User: An arginine projects from a helix of the target, a DUF3168 domain-containing protein from Enterobacteriaceae, near a patch of nonpolar side chains. What does this site ask of a 91-residue helical minibinder?

Target: MTPPMADRVRSMLVSAGLTTAFTCQSFFWDDSGNKSEAFMVFKPAGGGILRQDEGGTYMVQLDVISAINEDRKANTAAMSIIDYVQANPIADPCIGYIESYGMPQPMLTAEGRAVFSLRFRCVYGE

Starting binder: SELERLRAIEAKYLQQIADVKAAQAKLDARASQLEQAIANSSSGKERARLQKELNAVLAVYWKDTGYYLMKQRDLKRTKRAIRREEKRLAQ

Structure prediction before any mutation:
């Protein structure tokens, strides 16, 4: 069984120790309401999912969501992930080639959590 | 020579990447100072002012991250062109 690319990216970052302070979730952010909990939400980005077990280009979005009043911690985690991906573009054969792309833009939720949206282009099957 | 031109471009991109990383390091240090000031503040109004300043610092940090990623792509492209030219000259 071949997991979706978003889950392969999640597994790579978990294995690299880059997610330890964050609750990792797939597809949708499920906010517990706990103000001290921070999240990382992995989801497909654009283009839809056509043939996850075949070669192709797959877009993944990662939302790094701060605990209340912990904006810098989330910023640091997000940048550490970008640095890791840029240094290790072929570190995981289940992903293939991965790179960060786009211009990340932070935003705030209504309750004041910082959200850092990271985008990855993954090329599998080469 | 074409190789000399390409290596000059490579050096420029490497310097631009180093400069933006240094700028980000300064922004992170400022963010750390603001976090400490917020933690030490006894005034809700002063904490709100400091939080607004922290958000502004982090916004500039992420603008610099976009620049960094763009320059890394430019550098990779230039390095590929250098390898191609070196191969051509060694034929």
């Amino acid at each position: 069984m071949t997991p979706p690319m978003a889950d392969r990216v999640r597994s790579m970052l978990v294995s690299a120790g880059l997610t330890t302070a964050f609750t990792c979730q797939s597809f949708f952010w499920d906010d517990s309401g706990n103000k001290s909990e921070a999240f990382m939400v992995f989801k497909p980005a654009g283009g839809g999912i056509l043939r996850q077990d075949e070669g192709g280009t797959y877009m993944v979005q990662l939302d790094v969501i701060s605990a209340i009043n912990e904006d810098r911690k989330a910023n640091t985690a997000a940048m550490s992930i970008i640095d890791y991906v840029q240094a290790n573009p072929i570190a995981d054969p289940c992903i293939g080639y991965i790179e960060s792309y786009g211009m990340p833009q932070p935003m705030l939720t209504a309750e004041g959590r910082a959200v850092f949206s990271l985008r990855f282009r993954c090329v599998y099957g080469e | 020579s074409e190789l000399e031109r390409l290596r000059a471009i490579e050096a420029k991109y490497l310097q631009q990447i180093a400069d933006v990383k240094a700028a980000q390091a300064k922004l992170d240090a400022r963010a750390s100072q603001l976090e400490q000031a917020i933690a030490n503040s006894s005034s809700g109004k002063e904490r709100a002012r400091l939080q607004k300043e922290l958000n502004a610092v982090l916004a500039v940090y992420w603008k610099d991250t976009g620049y960094y990623l763009m320059k890394q792509r430019d550098l990779k492209r230039t390095k590929r062109a250098i390898r191609r030219e070196e191969k051509r000259l060694a034929q």

Advisor: Every structure and binding effect here is a model's prediction, plausible perhaps, but not measured. Each variant makes replacements in the parent, the best binder so far.

User: What happens with W62V and K76D, in the binder's second helix?

Advisor: Trp62 hydrogen-bonds to target Asn75 and lies against Ala78, Ile82, Pro104, Pro106, Phe116 and Leu118; binder Lys76 hydrogen-bonds to target Tyr97. Predicted affinity decreases sharply, and no reliable pose emerges. Valine may be too small for that patch, though either replacement could be responsible.

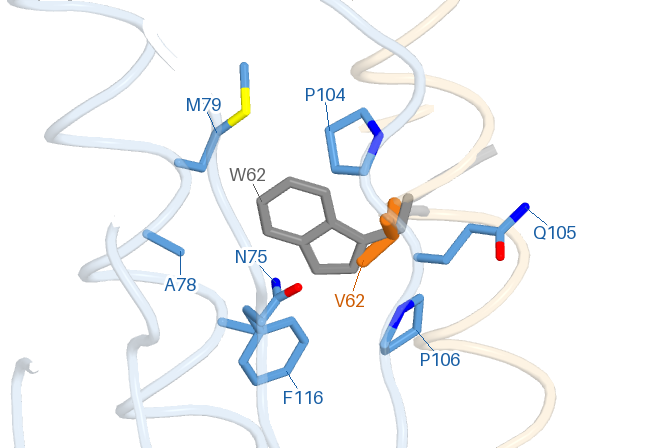
W62V overlaid on the parent's pose near target Asn75 and Phe116, with the old side chain gray, the new orange and target residues blue. In every panel, a dashed line is a polar contact in that particular model; only those that persist from model to model count as bonds in the text.

User: And A31E with K76N?

Advisor: Ala31, in the first helix, rests on target Arg72, while binder Lys76 bonds to target Tyr97. The pair brings a large predicted loss. The binder's placement becomes uncertain, so contacts cannot explain why.

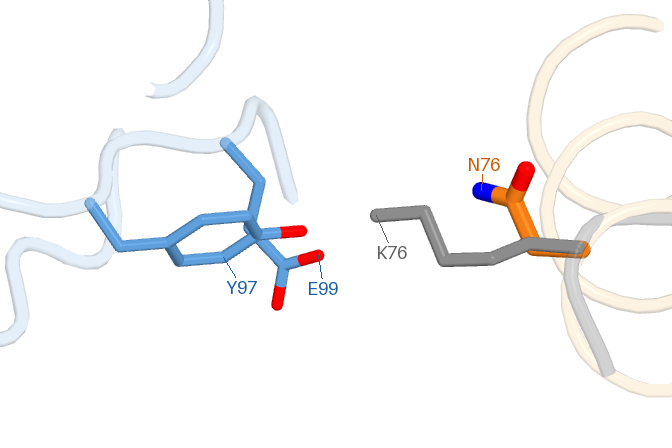
K76N on the parent's pose, beside target Tyr97 and Glu99.

User: What about T65I?

Advisor: Thr65, in the second helix, touches target Met79. The replacement is predicted to boost binding and is carried forward. Ile65 sits against target Asn75, and the pose shifts: binder Gln24 reaches target Asn75 and Met79, and binder Lys21 packs against target Asp83. Binder Ala31 and Ser32 ease off target Arg72, and binder Gln51 loses target Asp71. The gain may reflect this whole reseating.

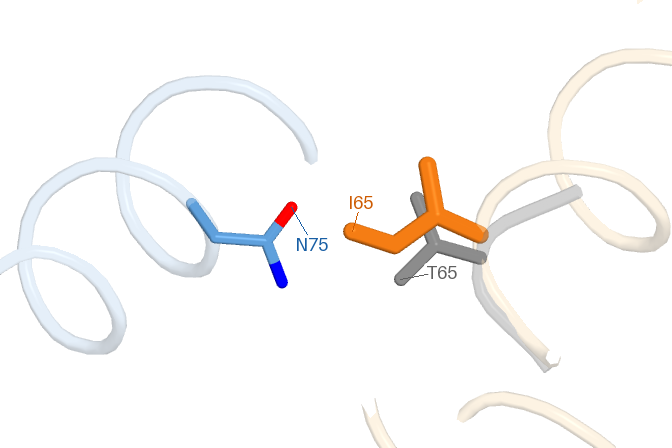
T65I beside target Asn75, with the old binder laid onto the new pose.

User: How does D28Q fare?

Advisor: Asp28, in the first helix, forms a salt bridge with target Arg72. Glutamine is predicted to destabilize the complex severely, leaving no dependable pose. A neutral amide probably cannot stand in for the negative charge.

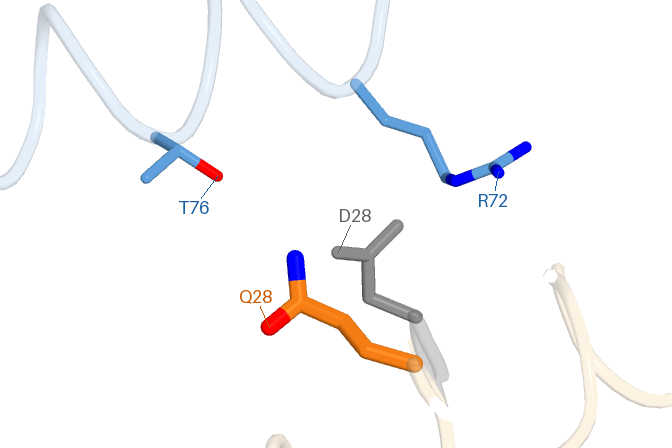
D28Q on the parent's pose, near target Arg72 and Thr76.

User: What do A31Q and Q72I do together?

Advisor: Ala31 now only grazes target Arg72. Binder Gln72, in the second helix, touches target Ile82 and hydrogen-bonds to Asp83. The pair is predicted to be very harmful, with docking unresolved. Isoleucine cannot make that hydrogen bond, a possible cause, but neither replacement is isolated.

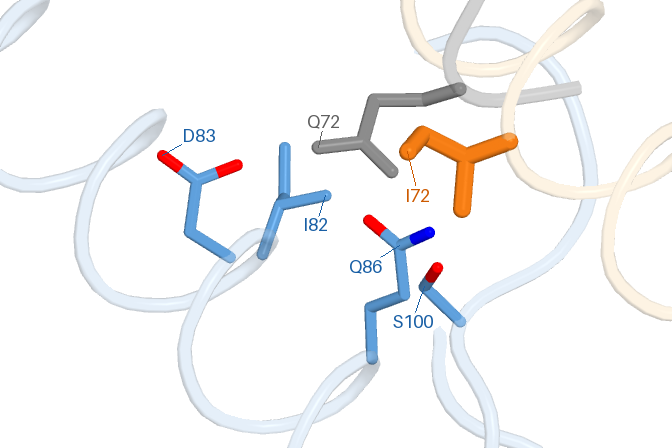
Q72I among target Ile82, Asp83, Gln86 and Ser100.

User: And K21Q with W62I?

Advisor: Lys21, in the first helix, forms a salt bridge with target Asp83. Since the shift, binder Trp62 lies against target Asp71, Arg72, Asn75 and Phe116. Predicted affinity decreases steeply, and the binder has no clear placement. Losing the broad indole ring may matter, although K21Q could contribute.

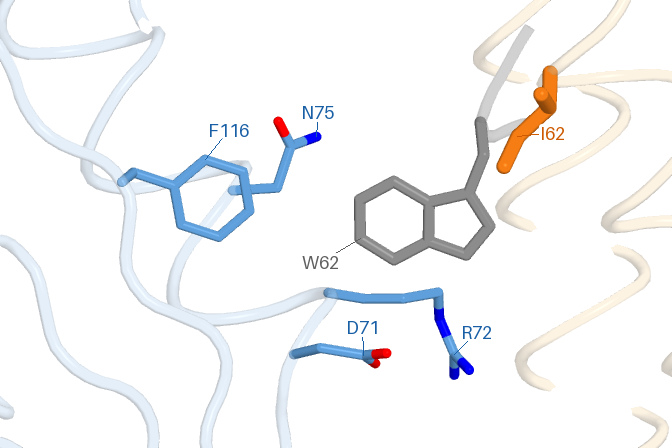
W62I on the parent's pose, with target Asp71, Arg72, Asn75 and Phe116.

User: What does R73Q do?

Advisor: Arg73, in the second helix, just brushes target Met103. Its replacement is predicted to diminish binding greatly. Gln73 skims the target loop at Tyr101 and Gly102, and binder Trp62 loses contact with target Arg72. These small changes hardly explain so large a loss.

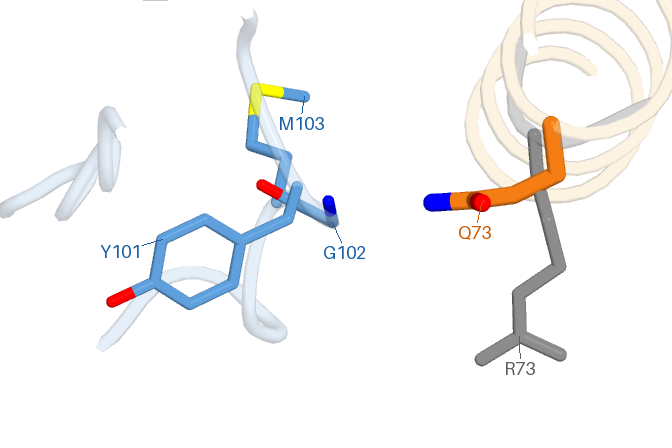
R73Q beside target Tyr101, Gly102 and Met103.

User: How about E35Q with Y61W?

Advisor: Glu35, in the first helix, forms a salt bridge with target Arg72. Binder Tyr61, in the second, leans on that arginine and hydrogen-bonds to target Asn75. The predicted loss is large, and no trustworthy pose remains. The missing charge, missing hydroxyl or bulkier ring could each be to blame.

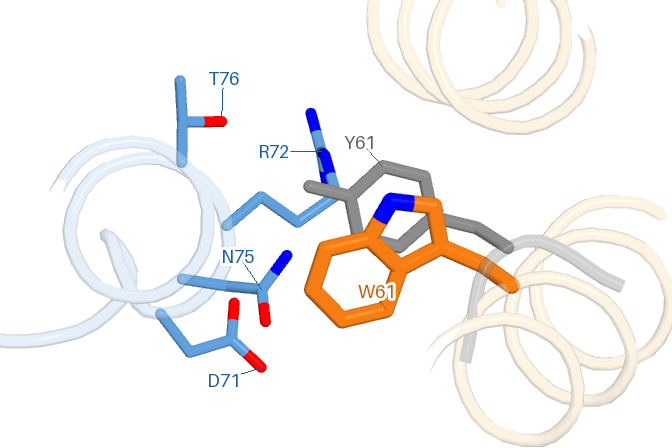
Y61W near target Asp71, Arg72, Asn75 and Thr76.

User: And R83A?

Advisor: Arg83, late in the second helix, lies against target Tyr97 and hydrogen-bonds to it. Alanine is predicted to be highly harmful. The arrangement becomes uncertain, suggesting that this end needs a long polar side chain to reach the target's strand.

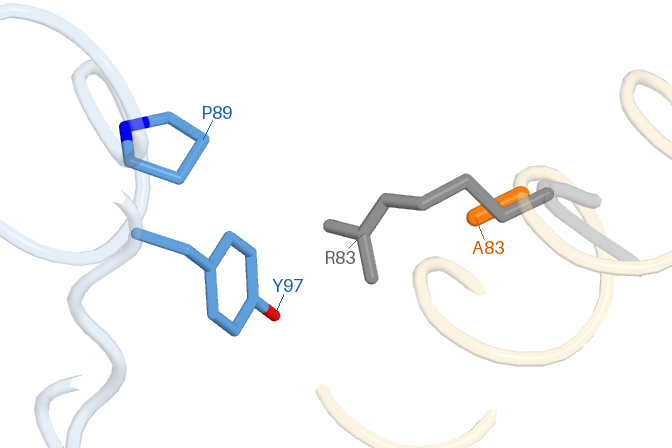
R83A on the parent's pose, near target Pro89 and Tyr97.

User: What comes of K21F?

Advisor: Lys21 touches target Asp83 and pairs with its charge. The replacement is predicted to be harmless but no real help, so the parent stays. Phe21 spreads over target Thr76, Met79, Ser80 and Asp83, while binder Ile65 loses target Asn75. Added packing may offset the lost salt bridge.

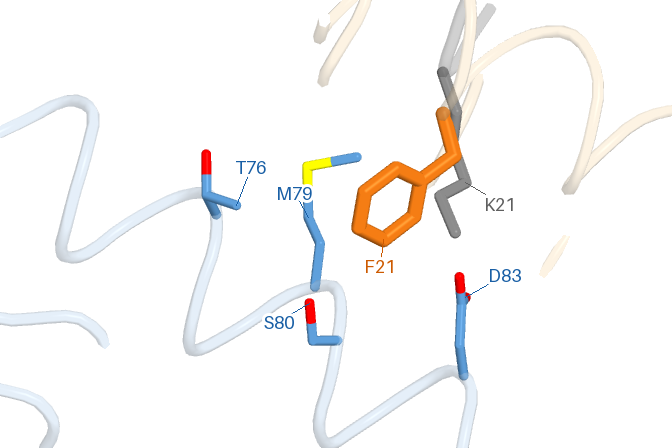
K21F with target Thr76, Met79, Ser80 and Asp83.

User: What about L58D plus W62Y?

Advisor: Leu58, in the second helix, rests on target Arg72, which binder Trp62 touches along with target Asp71, Asn75 and Phe116. Together the replacements are predicted to destabilize the complex greatly, and no convincing pose appears. A smaller ring or a charge replacing nonpolar packing might be responsible.

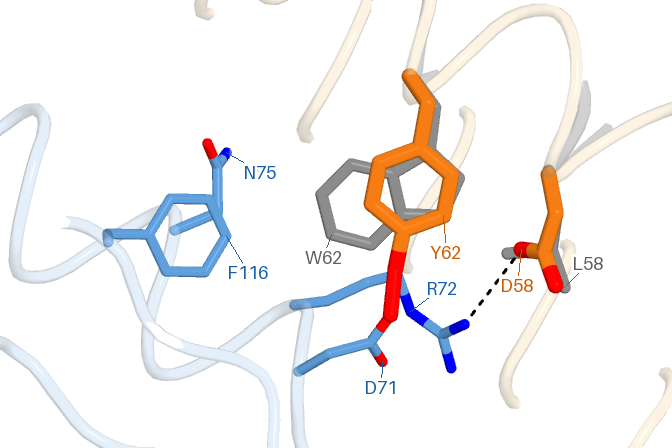
W62Y and L58D near target Asp71, Arg72, Asn75 and Phe116.

User: And K76T?

Advisor: Lys76 now hydrogen-bonds to the backbone of target Ser100. Predicted affinity increases, and this variant becomes the parent. Binder Thr76 keeps that bond, adds one to target Gln86 and touches Glu99. Binder Leu75 and Lys79 also reach target Gln86. A short side chain with a hydroxyl plausibly lets the helix settle closer.

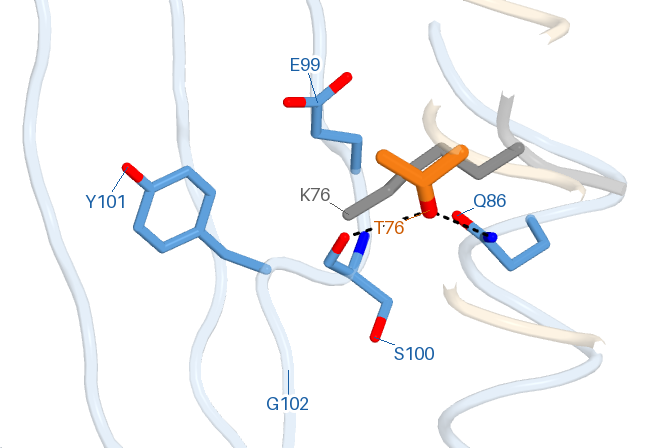
K76T among target Gln86, Glu99 and Ser100.

User: How do E35K and Y68A fare?

Advisor: Glu35 pairs with target Arg72. Binder Tyr68, midway along the second helix, covers target Met79, Ile82 and Asp83, hydrogen-bonding to Asp83 and the Met79 backbone. A heavy predicted loss follows, without a credible pose. Repulsion from the arginine and removal of the ring are both reasonable suspects.

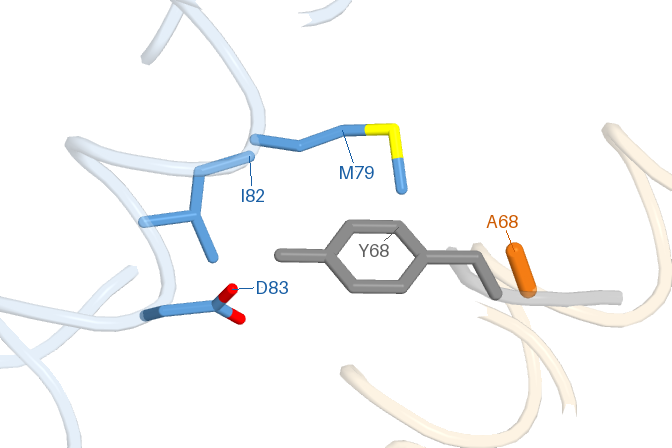
Y68A on the parent's pose, with target Met79, Ile82 and Asp83.

User: What about L58I with K79Q?

Advisor: Leu58 now has only glancing contact with target Arg72; binder Lys79 lies against target Gln86 and hydrogen-bonds to its backbone. The pair is predicted to diminish binding drastically, leaving the geometry unsettled. Glutamine might lose that bond, or the beta-branched isoleucine might suit the helix poorly.

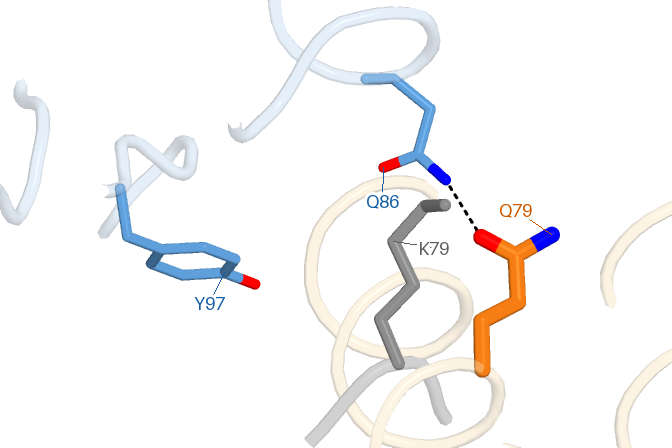
K79Q near target Gln86 and Tyr97.

User: And Y61I with T76I?

Advisor: Tyr61 touches target Arg72 and hydrogen-bonds to Asn75, while binder Thr76 bonds to target Gln86 and Ser100. Predicted affinity decreases greatly, and the new contacts are unclear. Both replacements remove a hydroxyl, so lost hydrogen bonds are a likely cause, though their shares are unknown.

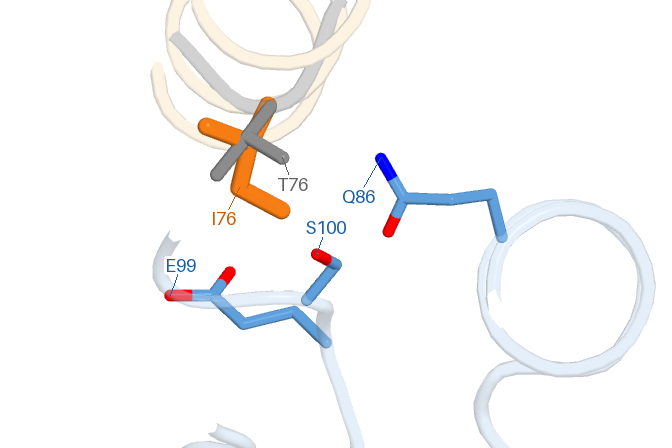
T76I on the parent's pose, beside target Gln86, Glu99 and Ser100.

User: What do I65T and L69F do?

Advisor: Ile65 sits against target Asn75, and binder Leu69, a turn further along, against target Met103. The pair is predicted to stabilize the complex, and both are kept. The restored Thr65 hydrogen-bonds to target Asn75, and binder Phe69 meets target Ile82, Pro104 and Phe116. Binder Met70 picks up target Met103, while binder Leu75 leaves target Gln86. The ring may fill the nonpolar patch better, especially as isoleucine is favored over threonine alongside Leu69, but the replacements could depend on each other.

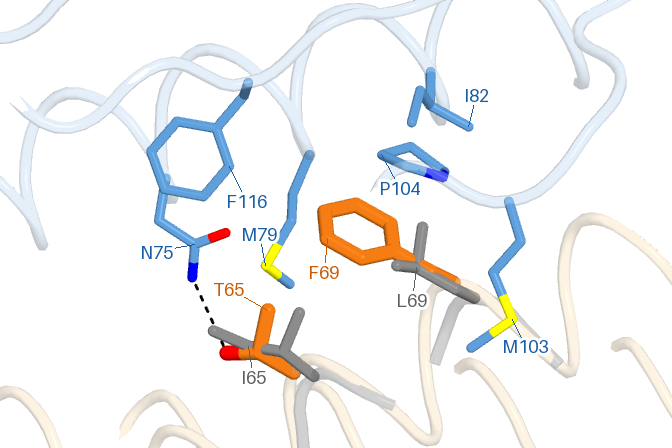
L69F and I65T with target Asn75, Ile82, Pro104 and Phe116.

User: How about G66I with F69Y?

Advisor: Gly66, in the second helix, scarcely reaches target Met103; binder Phe69 contacts target Ile82, Pro104 and Phe116. Predicted affinity is essentially unchanged, and the parent stays. Ile66 rests on target Met103, while binder Tyr69 hydrogen-bonds to target Asn75 and touches Met79, Ile82, Met103 and Pro104. The ring gives up target Phe116, and binder Tyr68 loses target Ile82, so gains and losses may cancel.

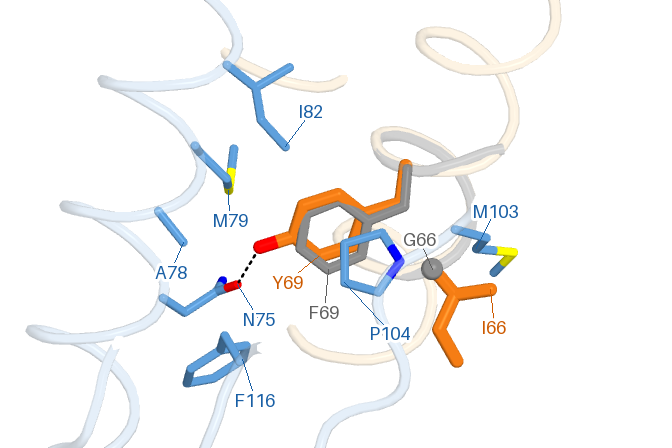
F69Y and G66I among target Asn75, Met79, Ile82, Met103, Pro104 and Phe116.

User: Which design is best overall?

Advisor: The one with L69F and K76T, position 65 having returned to threonine. Its predicted gain over the start is large, and its interface is modelled with confidence.

Final binder: SELERLRAIEAKYLQQIADVKAAQAKLDARASQLEQAIANSSSGKERARLQKELNAVLAVYWKDTGYYFMKQRDLTRTKRAIRREEKRLAQ

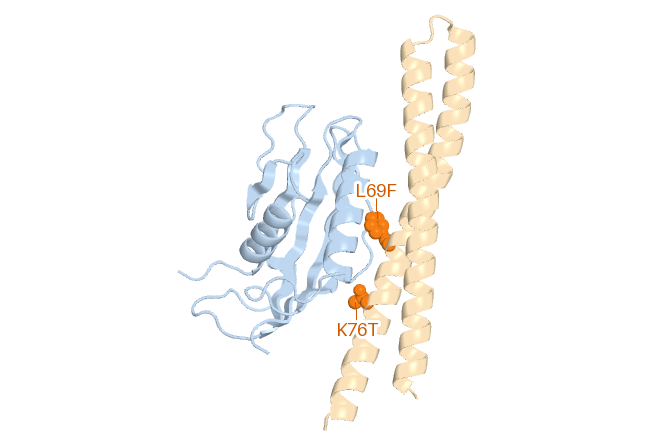
The final complex, with the target pale blue, the binder pale orange and side chains that differ from the start as orange spheres.

User: So what does this target want from a binder?

Advisor: Around target Arg72, the predictions favor acidic side chains at binder positions 28 and 35, with direct evidence only for Asp28. Binder Tyr61 and Trp62 add aromatic packing there and at target Asn75. In the middle, they favor binder Tyr68 over target Met79 and Ile82, a polar Gln72 facing target Asp83, and phenylalanine or tyrosine at binder position 69 for the nonpolar patch. Further along, they prefer the binder's short, hydrogen-bonding Thr76 near target Gln86 and Ser100, and its long Arg83 reaching target Tyr97 and Glu126.

Binder position 21 accepts lysine or phenylalanine, while the choice at 65 may depend on its neighbors. The predictions argue against neutralizing Asp28, truncating Arg83 or swapping Arg73 for glutamine. They also disfavor shrinking Trp62 or Tyr68, reversing the charge of Glu35, and stripping polar groups from binder positions 61, 72 and 76, though that evidence comes only from paired replacements.